User: The target is 2,4-dihydroxyhept-2-ene-1,7-dioic acid aldolase from Gammaproteobacteria: MFQAQTTVQAQKADKYIKTLAKHFSKKVTVENNEGVSKIIFSMGTCKMTLNNDTISLHCESSHQDGLEVVKDIISSHLIMLKELRSISIEWQDEMLIKD

The starting binder is a nanobody, numbered sequentially along its chain: QVQLVESGGGLVQAGGSLRLSCAASGNINDLYSVGWYRQTPGSQRELVATIVLDKILGAGNTNYVDSVKGRFTISGDNAKNTVYLQMSSLKPEDTAVYYCNLDQDHIDTDEFYDYWGQGTQVTVSS

Backbone model:
């Protein structure tokens, strides 16, 4: 399992998570459970969690190429949001081999 | 308001090529994203390829799902507001209705507008 994580900060973080979840639900399956929004693409997933003014983003895929597609889709949409337009998104990648 | 018109689909033999076009008209922002999706009956819509377009900086990042990598190429022409999907080495499993999707921001409310074409059928025979 390949995974990547990042965080972004925004005063409108709560609205931004809802906006992203609503948007992607028109394209793919989105699950919303107890403060976590999970976007389910065919090549991987992205979980979004709100902590005050911080959005935590956790992407996963069974393939490295799939992980990169998910990261790029999420990054390209984040920078369309007003507060995030000029940020540089830094992902922390890792591969889960074993617990 | 944005309208998308897909074209270029059709029937082709395995190993052949097709070029899909997605022509956009209306109020298109400086920064937008286009994705090609495909769908077969009874299945969920699947992403195929994406491109980010900036009217100032030109075409940005492109991405492909693994099943089409090396065979399909997505490109954009900002002067024509048109995105292309060049499909080569086509296989029967590429048979689907192909949809283009354009995402752009709503600058004042931080919401997304998303627009879809009506779809174009691609059929790849053995």
């Amino acid at each position: 399992m390949f995974q990547a994580q990042t965080t972004v900060q925004a005063q409108k973080a709560d609205k931004y998570i809802k906006t992203l979840a609503k948007h992607f639900s028109k394209k793919v399956t989105v699950e919303n459970n107890e403060g976590v929004s999970k976007i389910i693409f065919s090549m991987g997933t992205c979980k979004m969690t709100l902590n005050n003014d911080t959005i935590s983003l956790h992407c996963e895929s069974s393939h490295q190429d799939g992980l990169e597609v998910v990261k790029d889709i999420i990054s390209s949409h984040l920078i369309m949001l007003k507060e995030l337009r000029s940020i540089s998104i830094e992902w922390q990648d890792e591969m889960l081999i074993k617990d | 308001q944005v309208q998308l018109v897909e074209s270029g689909g059709g029937l082709v033999q395995a190993g052949g090529s097709l070029r899909l076009s997605c022509a956009a008209s209306g109020n298109i922002n400086d920064l937008y994203s286009v994705g090609w999706y495909r769908q077969t009956p009874g299945s969920q819509r699947e992403l195929v390829a994406t491109i980010v377009l900036d009217k100032i900086l030109g075409a940005g990042n492109t991405n492909y799902v693994d099943s089409v990598k090396g065979r399909f190429t997505i490109s954009g022409d900002n002067a024509k507001n048109t995105v292309y999907l060049q499909m080569s080495s086509l296989k029967p499993e590429d048979t689907a209705v192909y949809y283009c999707n354009l995402d752009q921001d709503h600058i004042d409310t931080d919401e997304f507008y998303d627009y879809w074409g009506q779809g174009t059928q691609v059929t790849v025979s053995s």

Where does it sit?

Advisor: On a mostly helical site, where hydrophobic side chains and histidines lie among charged residues. Every structure and outcome here is computed, with no measurement behind it.

User: Binder I107, in CDR3, grazes target K82 and R85. How would affinity compare with I107F?

Advisor: It is predicted to be higher, making this the running best. The phenylalanine finds no stable partner, but binder D110 gains contact with target L81, so the benefit may be indirect.

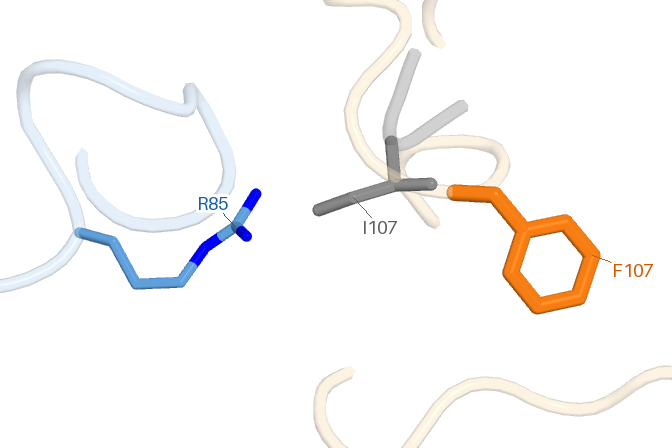
I107F near target R85, with the old side chain gray, the new one orange and the target's residues blue. The close-ups each come from a single predicted structure, whose polar contacts are dashed; a bond that most other predictions lack is treated as absent in the text.

User: Binder L31, in CDR1, rests on target I79 and M80, while D110 pairs with target K12 and hydrogen-bonds to Y16, T19 and K82. Is L31I with D110E enhancing or reducing?

Advisor: It is expected to reduce affinity sharply. No reliable binding arrangement emerges, so contacts cannot apportion the blame.

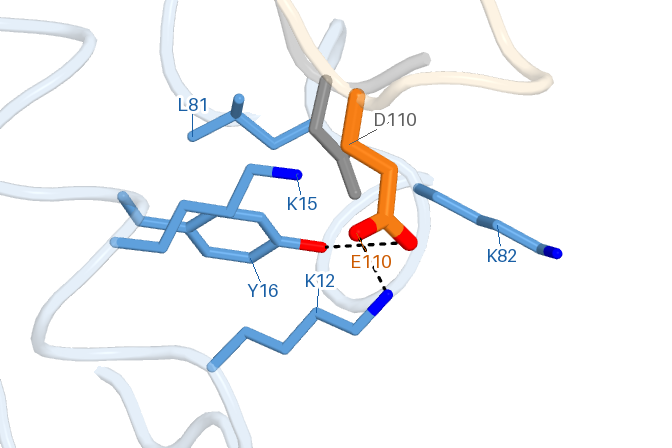
D110E among target K12, Y16 and K82.

User: Binder T109 makes a backbone hydrogen bond to target K15, and F112 nestles among target T19, L20, H23, H77, M80 and L81. Does T109V with F112W undermine the running best?

Advisor: Yes, severely, in the prediction. The binder cannot be placed with confidence, and either replacement could be responsible.

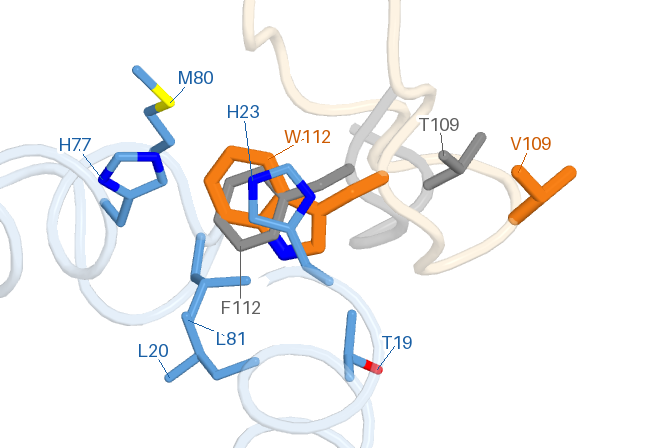
T109V and F112W with target T19, H23 and M80.

User: Binder Y32 only brushes target M80. Is binding better with Y32W, plus F112W in that same pocket?

Advisor: No, it is predicted to be worse. W112 keeps the pocket contacts and hydrogen-bonds to target H23, but binder D103 loses packing against target H77, and binder D110 loses its hydrogen bond to target Y16. The larger ring may displace its neighbours.

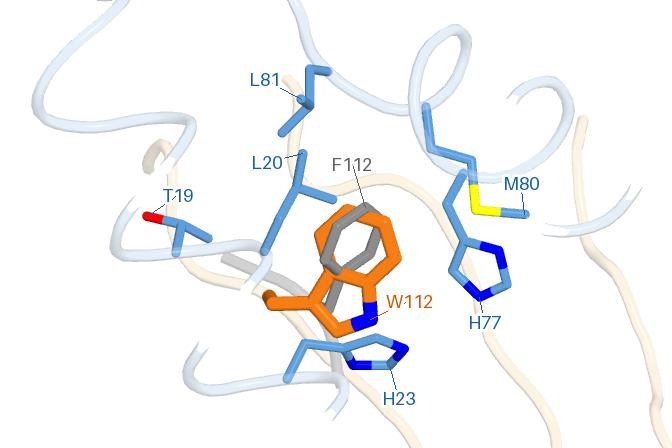
F112W among target L20, H23 and H77.

User: Binder D114 leans on target H23 and forms a salt bridge with K26. Imagine D114N, with L31Y beside target I79 and M80. How would affinity compare?

Advisor: Predicted affinity is lower, with no dependable placement. Lost charge or added bulk could explain it.

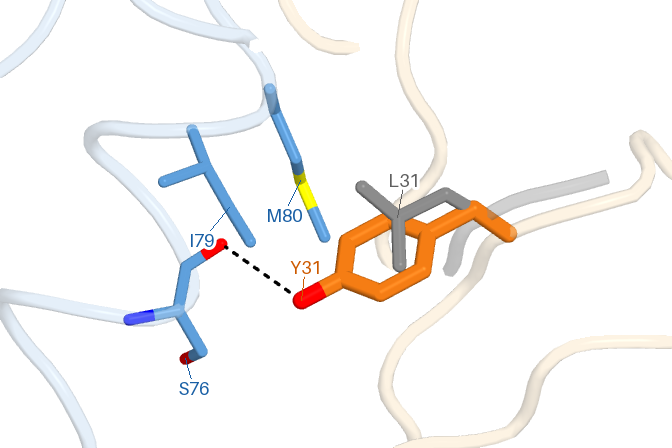
L31Y near target S76, I79 and M80.

User: At those same contacts, is L31I with D114E enhancing or reducing?

Advisor: Strongly reducing, by prediction. Both replacements are chemically mild, and there is no trustworthy structure to explain the drop.

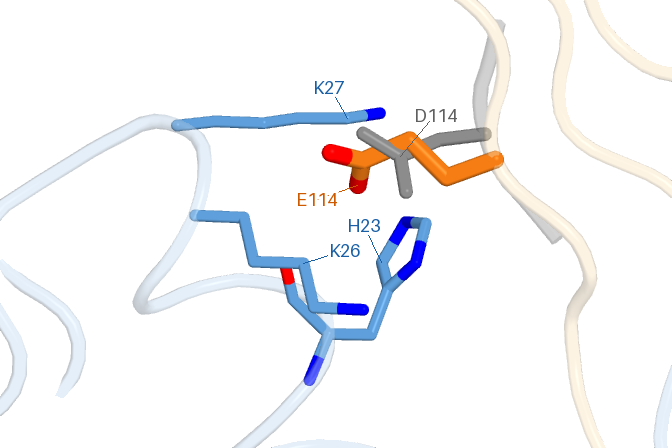
D114E beside target H23, K26 and K27.

User: Binder D105 touches target M80 and pairs with R85. Does D105N, with Y32E at the edge of target M80, undermine binding?

Advisor: Yes, the computed loss is large, and the binder's position becomes uncertain. Removing a salt bridge or putting a charge near methionine might be costly.

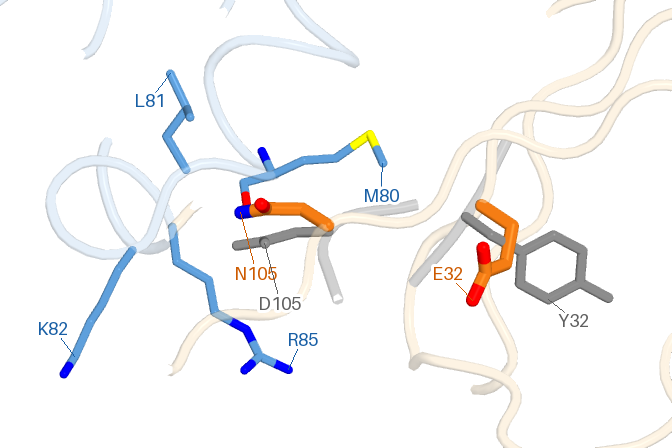
D105N and Y32E with target M80 and R85.

User: Is binding better after D110E alone, where the aspartate engages target K12, Y16, T19, L81 and K82?

Advisor: No, it is modelled as far worse, without a convincing fit. In this setting, the network probably cannot accommodate an extra methylene. That could also account for the second round.

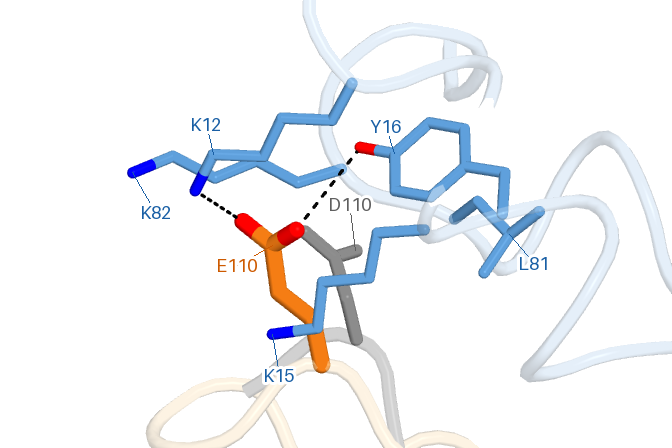
D110E with target K12, Y16, L81 and K82.

User: Suppose L31I, at target I79 and M80, comes with D105Y, at target M80 and R85. How would affinity compare?

Advisor: Predicted affinity is higher, and both join I107F in the running best. Y105 lies against target M80 and L81, while I31 shifts to target R85. Binder E111 gains a salt bridge to target K22, and D110 lets go of target Y16. An aromatic ring plausibly suits this hydrophobic patch, though neither replacement is isolated.

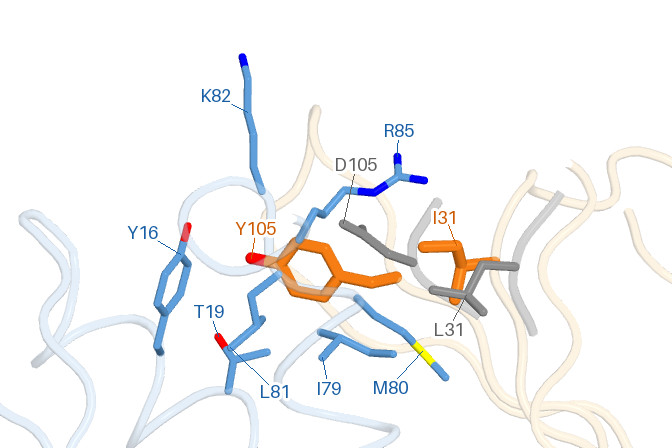
D105Y and L31I with target I79, M80, L81 and R85.

User: Binder D110 now pairs with target K12, touches K15 and makes a backbone hydrogen bond to T19. Is D110E enhancing or reducing here?

Advisor: It is expected to be enhancing, and it carries forward. E110 retains only the salt bridge to target K12. With the earlier network already loosened, a longer side chain may have room, which would explain why the same replacement fares so differently.

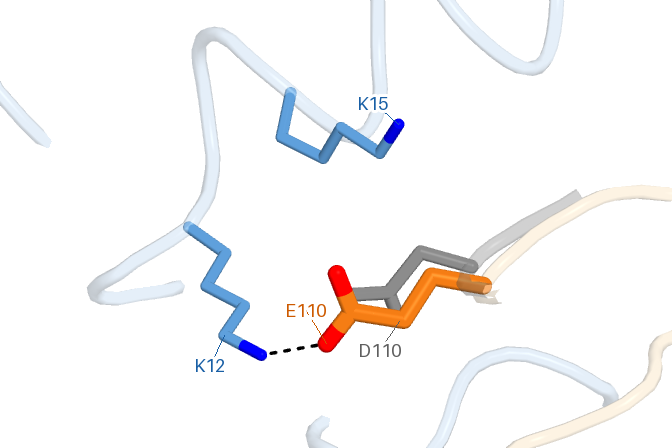
D110E beside target K12 and K15.

User: Binder Y32 still skims target M80. Does Y32E alone undermine the running best?

Advisor: Yes, predicted binding falls steeply, and no clear placement remains. So light a contact doesn't explain that, though a carboxylate may be costly to shield from water here.

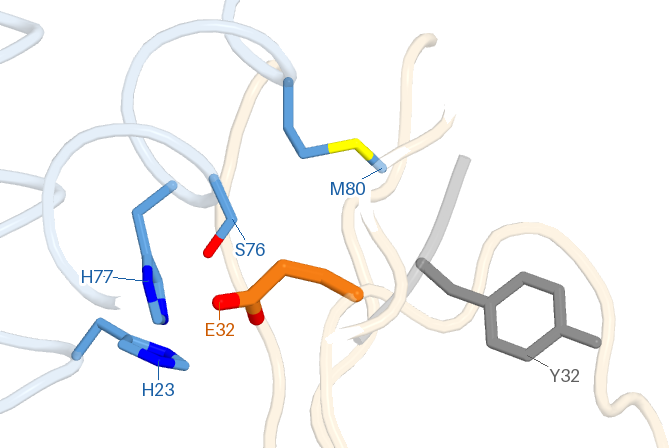
Y32E near target S76, H77 and M80.

User: Is binding better with E110D, at the bridge to target K12, and F112W, in the pocket by target H23?

Advisor: No, it is computed to be much worse. The bridge and pocket contacts persist, but binder N63 loses its hydrogen bond to target D72. Undoing the glutamate's gain probably contributes, and tryptophan may shift the fit.

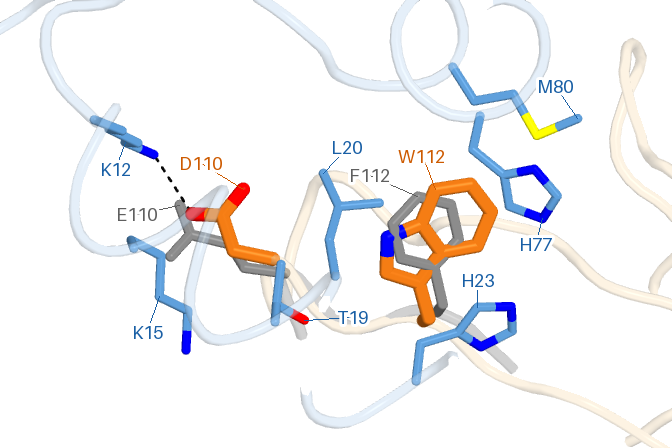
F112W and E110D with target K12, H23 and H77.

User: Imagine Y32I, at the fringe of target M80, with D114S, where the aspartate contacts target H23, K26 and K27. How would affinity compare?

Advisor: It comes out higher in the prediction, and both enter the running best. I32 and S114 make only glancing contact, and the bridge to target K26 disappears, while binder I31 regains target I79. Smaller side chains may let the loops settle, but the credit cannot be divided.

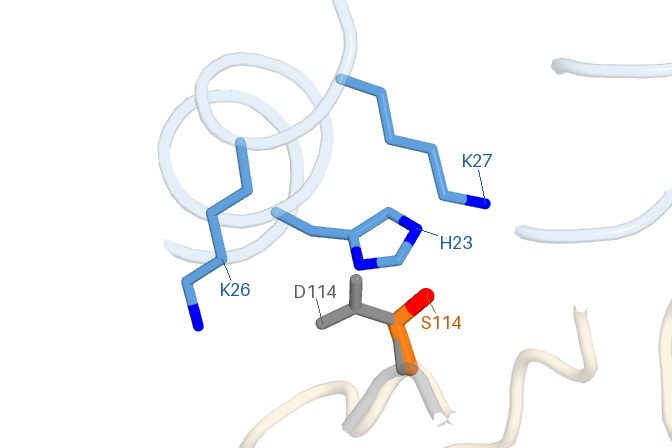
D114S beside target H23, K26 and K27.

User: Binder F112 still fills the pocket lined by target L20, M80 and L81. Is F112D enhancing or reducing?

Advisor: It is expected to be greatly reducing, leaving no credible arrangement. A short, charged side chain probably leaves hydrophobic space empty and is expensive to bury.

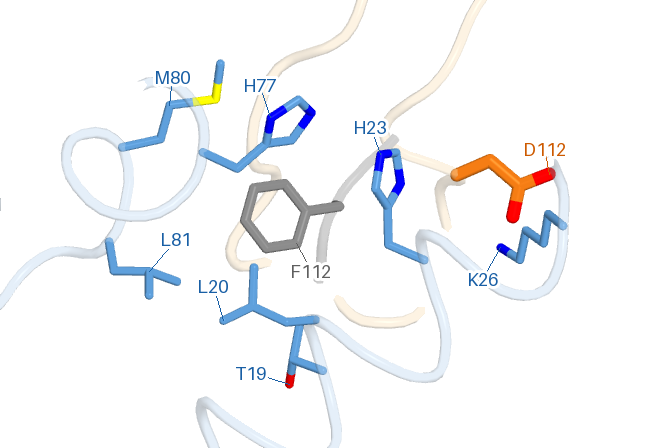
F112D laid onto the earlier design's pose, among target L20, H23, M80 and L81.

User: Binder S114 just grazes target H23 and K27. Does S114G undermine binding?

Advisor: No, it is predicted to keep pace, and serine stays. Glycine brushes target H23, and binder E111 gains a hydrogen bond to target T19. The serine side chain apparently contributes little.

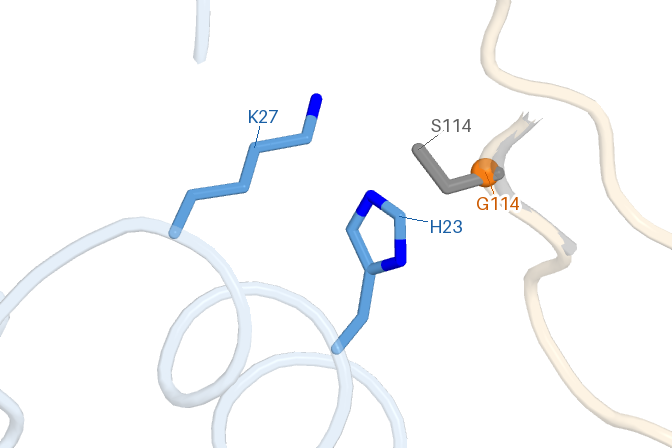
S114G near target H23 and K27.

User: Binder I31 rests on target I79, and E110 pairs with target K12. Is binding better after I31V and E110Q?

Advisor: No, the prediction is far worse. V31 has no lasting contact, Q110 cannot form the salt bridge, and binder D30 and E111 lose their bridges to target R85 and K22. Both reach and charge may matter.

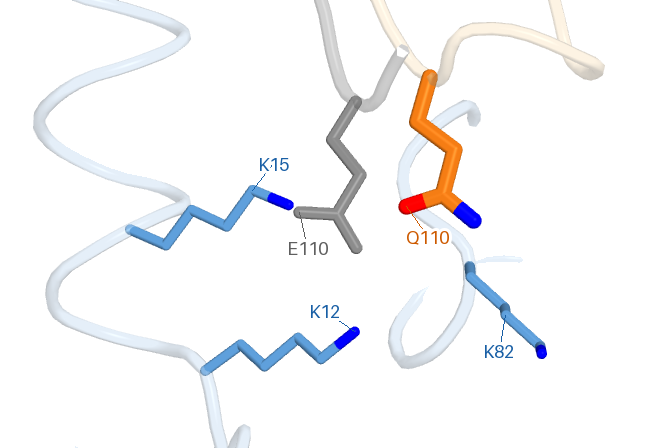
E110Q near target K12, K15 and K82.

User: Binder F107 now lies against target K82 and R85. How would affinity compare with F107K, plus F112W in the pocket around target H23?

Advisor: Modelled affinity is much lower. W112 keeps the pocket contacts, while K107 holds on to nothing, perhaps repelled by those positive residues. The tryptophan may share the blame.

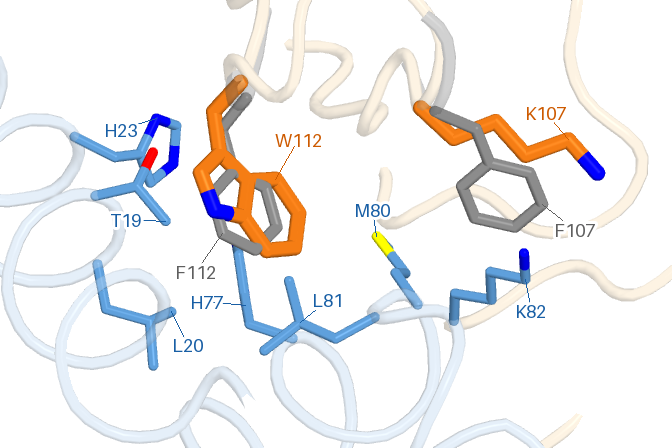
F107K and F112W with target H23, M80 and K82.

User: Binder Y105 and F112 both cover target M80 and L81. Is Y105K with F112T enhancing or reducing?

Advisor: A large reduction is expected, with no reliable complex. Losing both rings probably strips away the central hydrophobic packing.

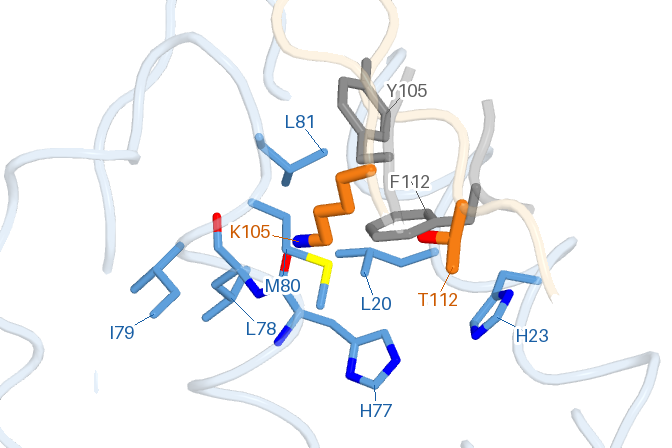
Y105K and F112T laid onto the earlier design's pose, with target H23, M80 and L81.

User: Which design is best overall?

Advisor: The one carrying L31I, Y32I, D105Y, I107F, D110E and D114S, predicted to bind far better than the start, with a confidently modelled interface: QVQLVESGGGLVQAGGSLRLSCAASGNINDIISVGWYRQTPGSQRELVATIVLDKILGAGNTNYVDSVKGRFTISGDNAKNTVYLQMSSLKPEDTAVYYCNLDQYHFDTEEFYSYWGQGTQVTVSS

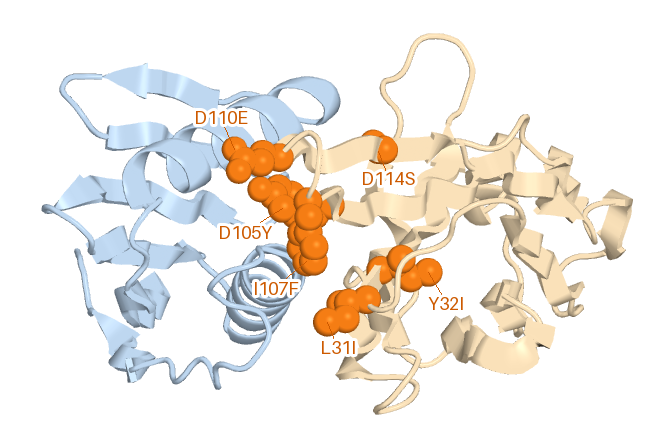
The final complex, target pale blue and binder pale orange, with side chains that differ from the start as orange spheres.

User: What does this target want from a binder?

Advisor: The predictions favor an aromatic CDR3: F112 in the pocket around target L20, H23 and H77, Y105 over target M80 and L81, and F107 against target K82 and R85. Binder I31 extends the packing to target I79.

Around that centre, they favor acids facing positive charges, with binder D30, D103, E110 and E111 meeting target R85, K27, K12 and K22, respectively. The preferred length at binder position 110 depends on the surrounding loops. Framework N61 and N63 hydrogen-bond to target D72, though no round tests them, and serine or glycine suffices at binder position 114.

In the binder, they disfavor glutamate at 32 and aspartate at 112. Every variant with tryptophan or threonine at 112, lysine at 105 or 107, or glutamine at 110 also fares worse, though always alongside another replacement.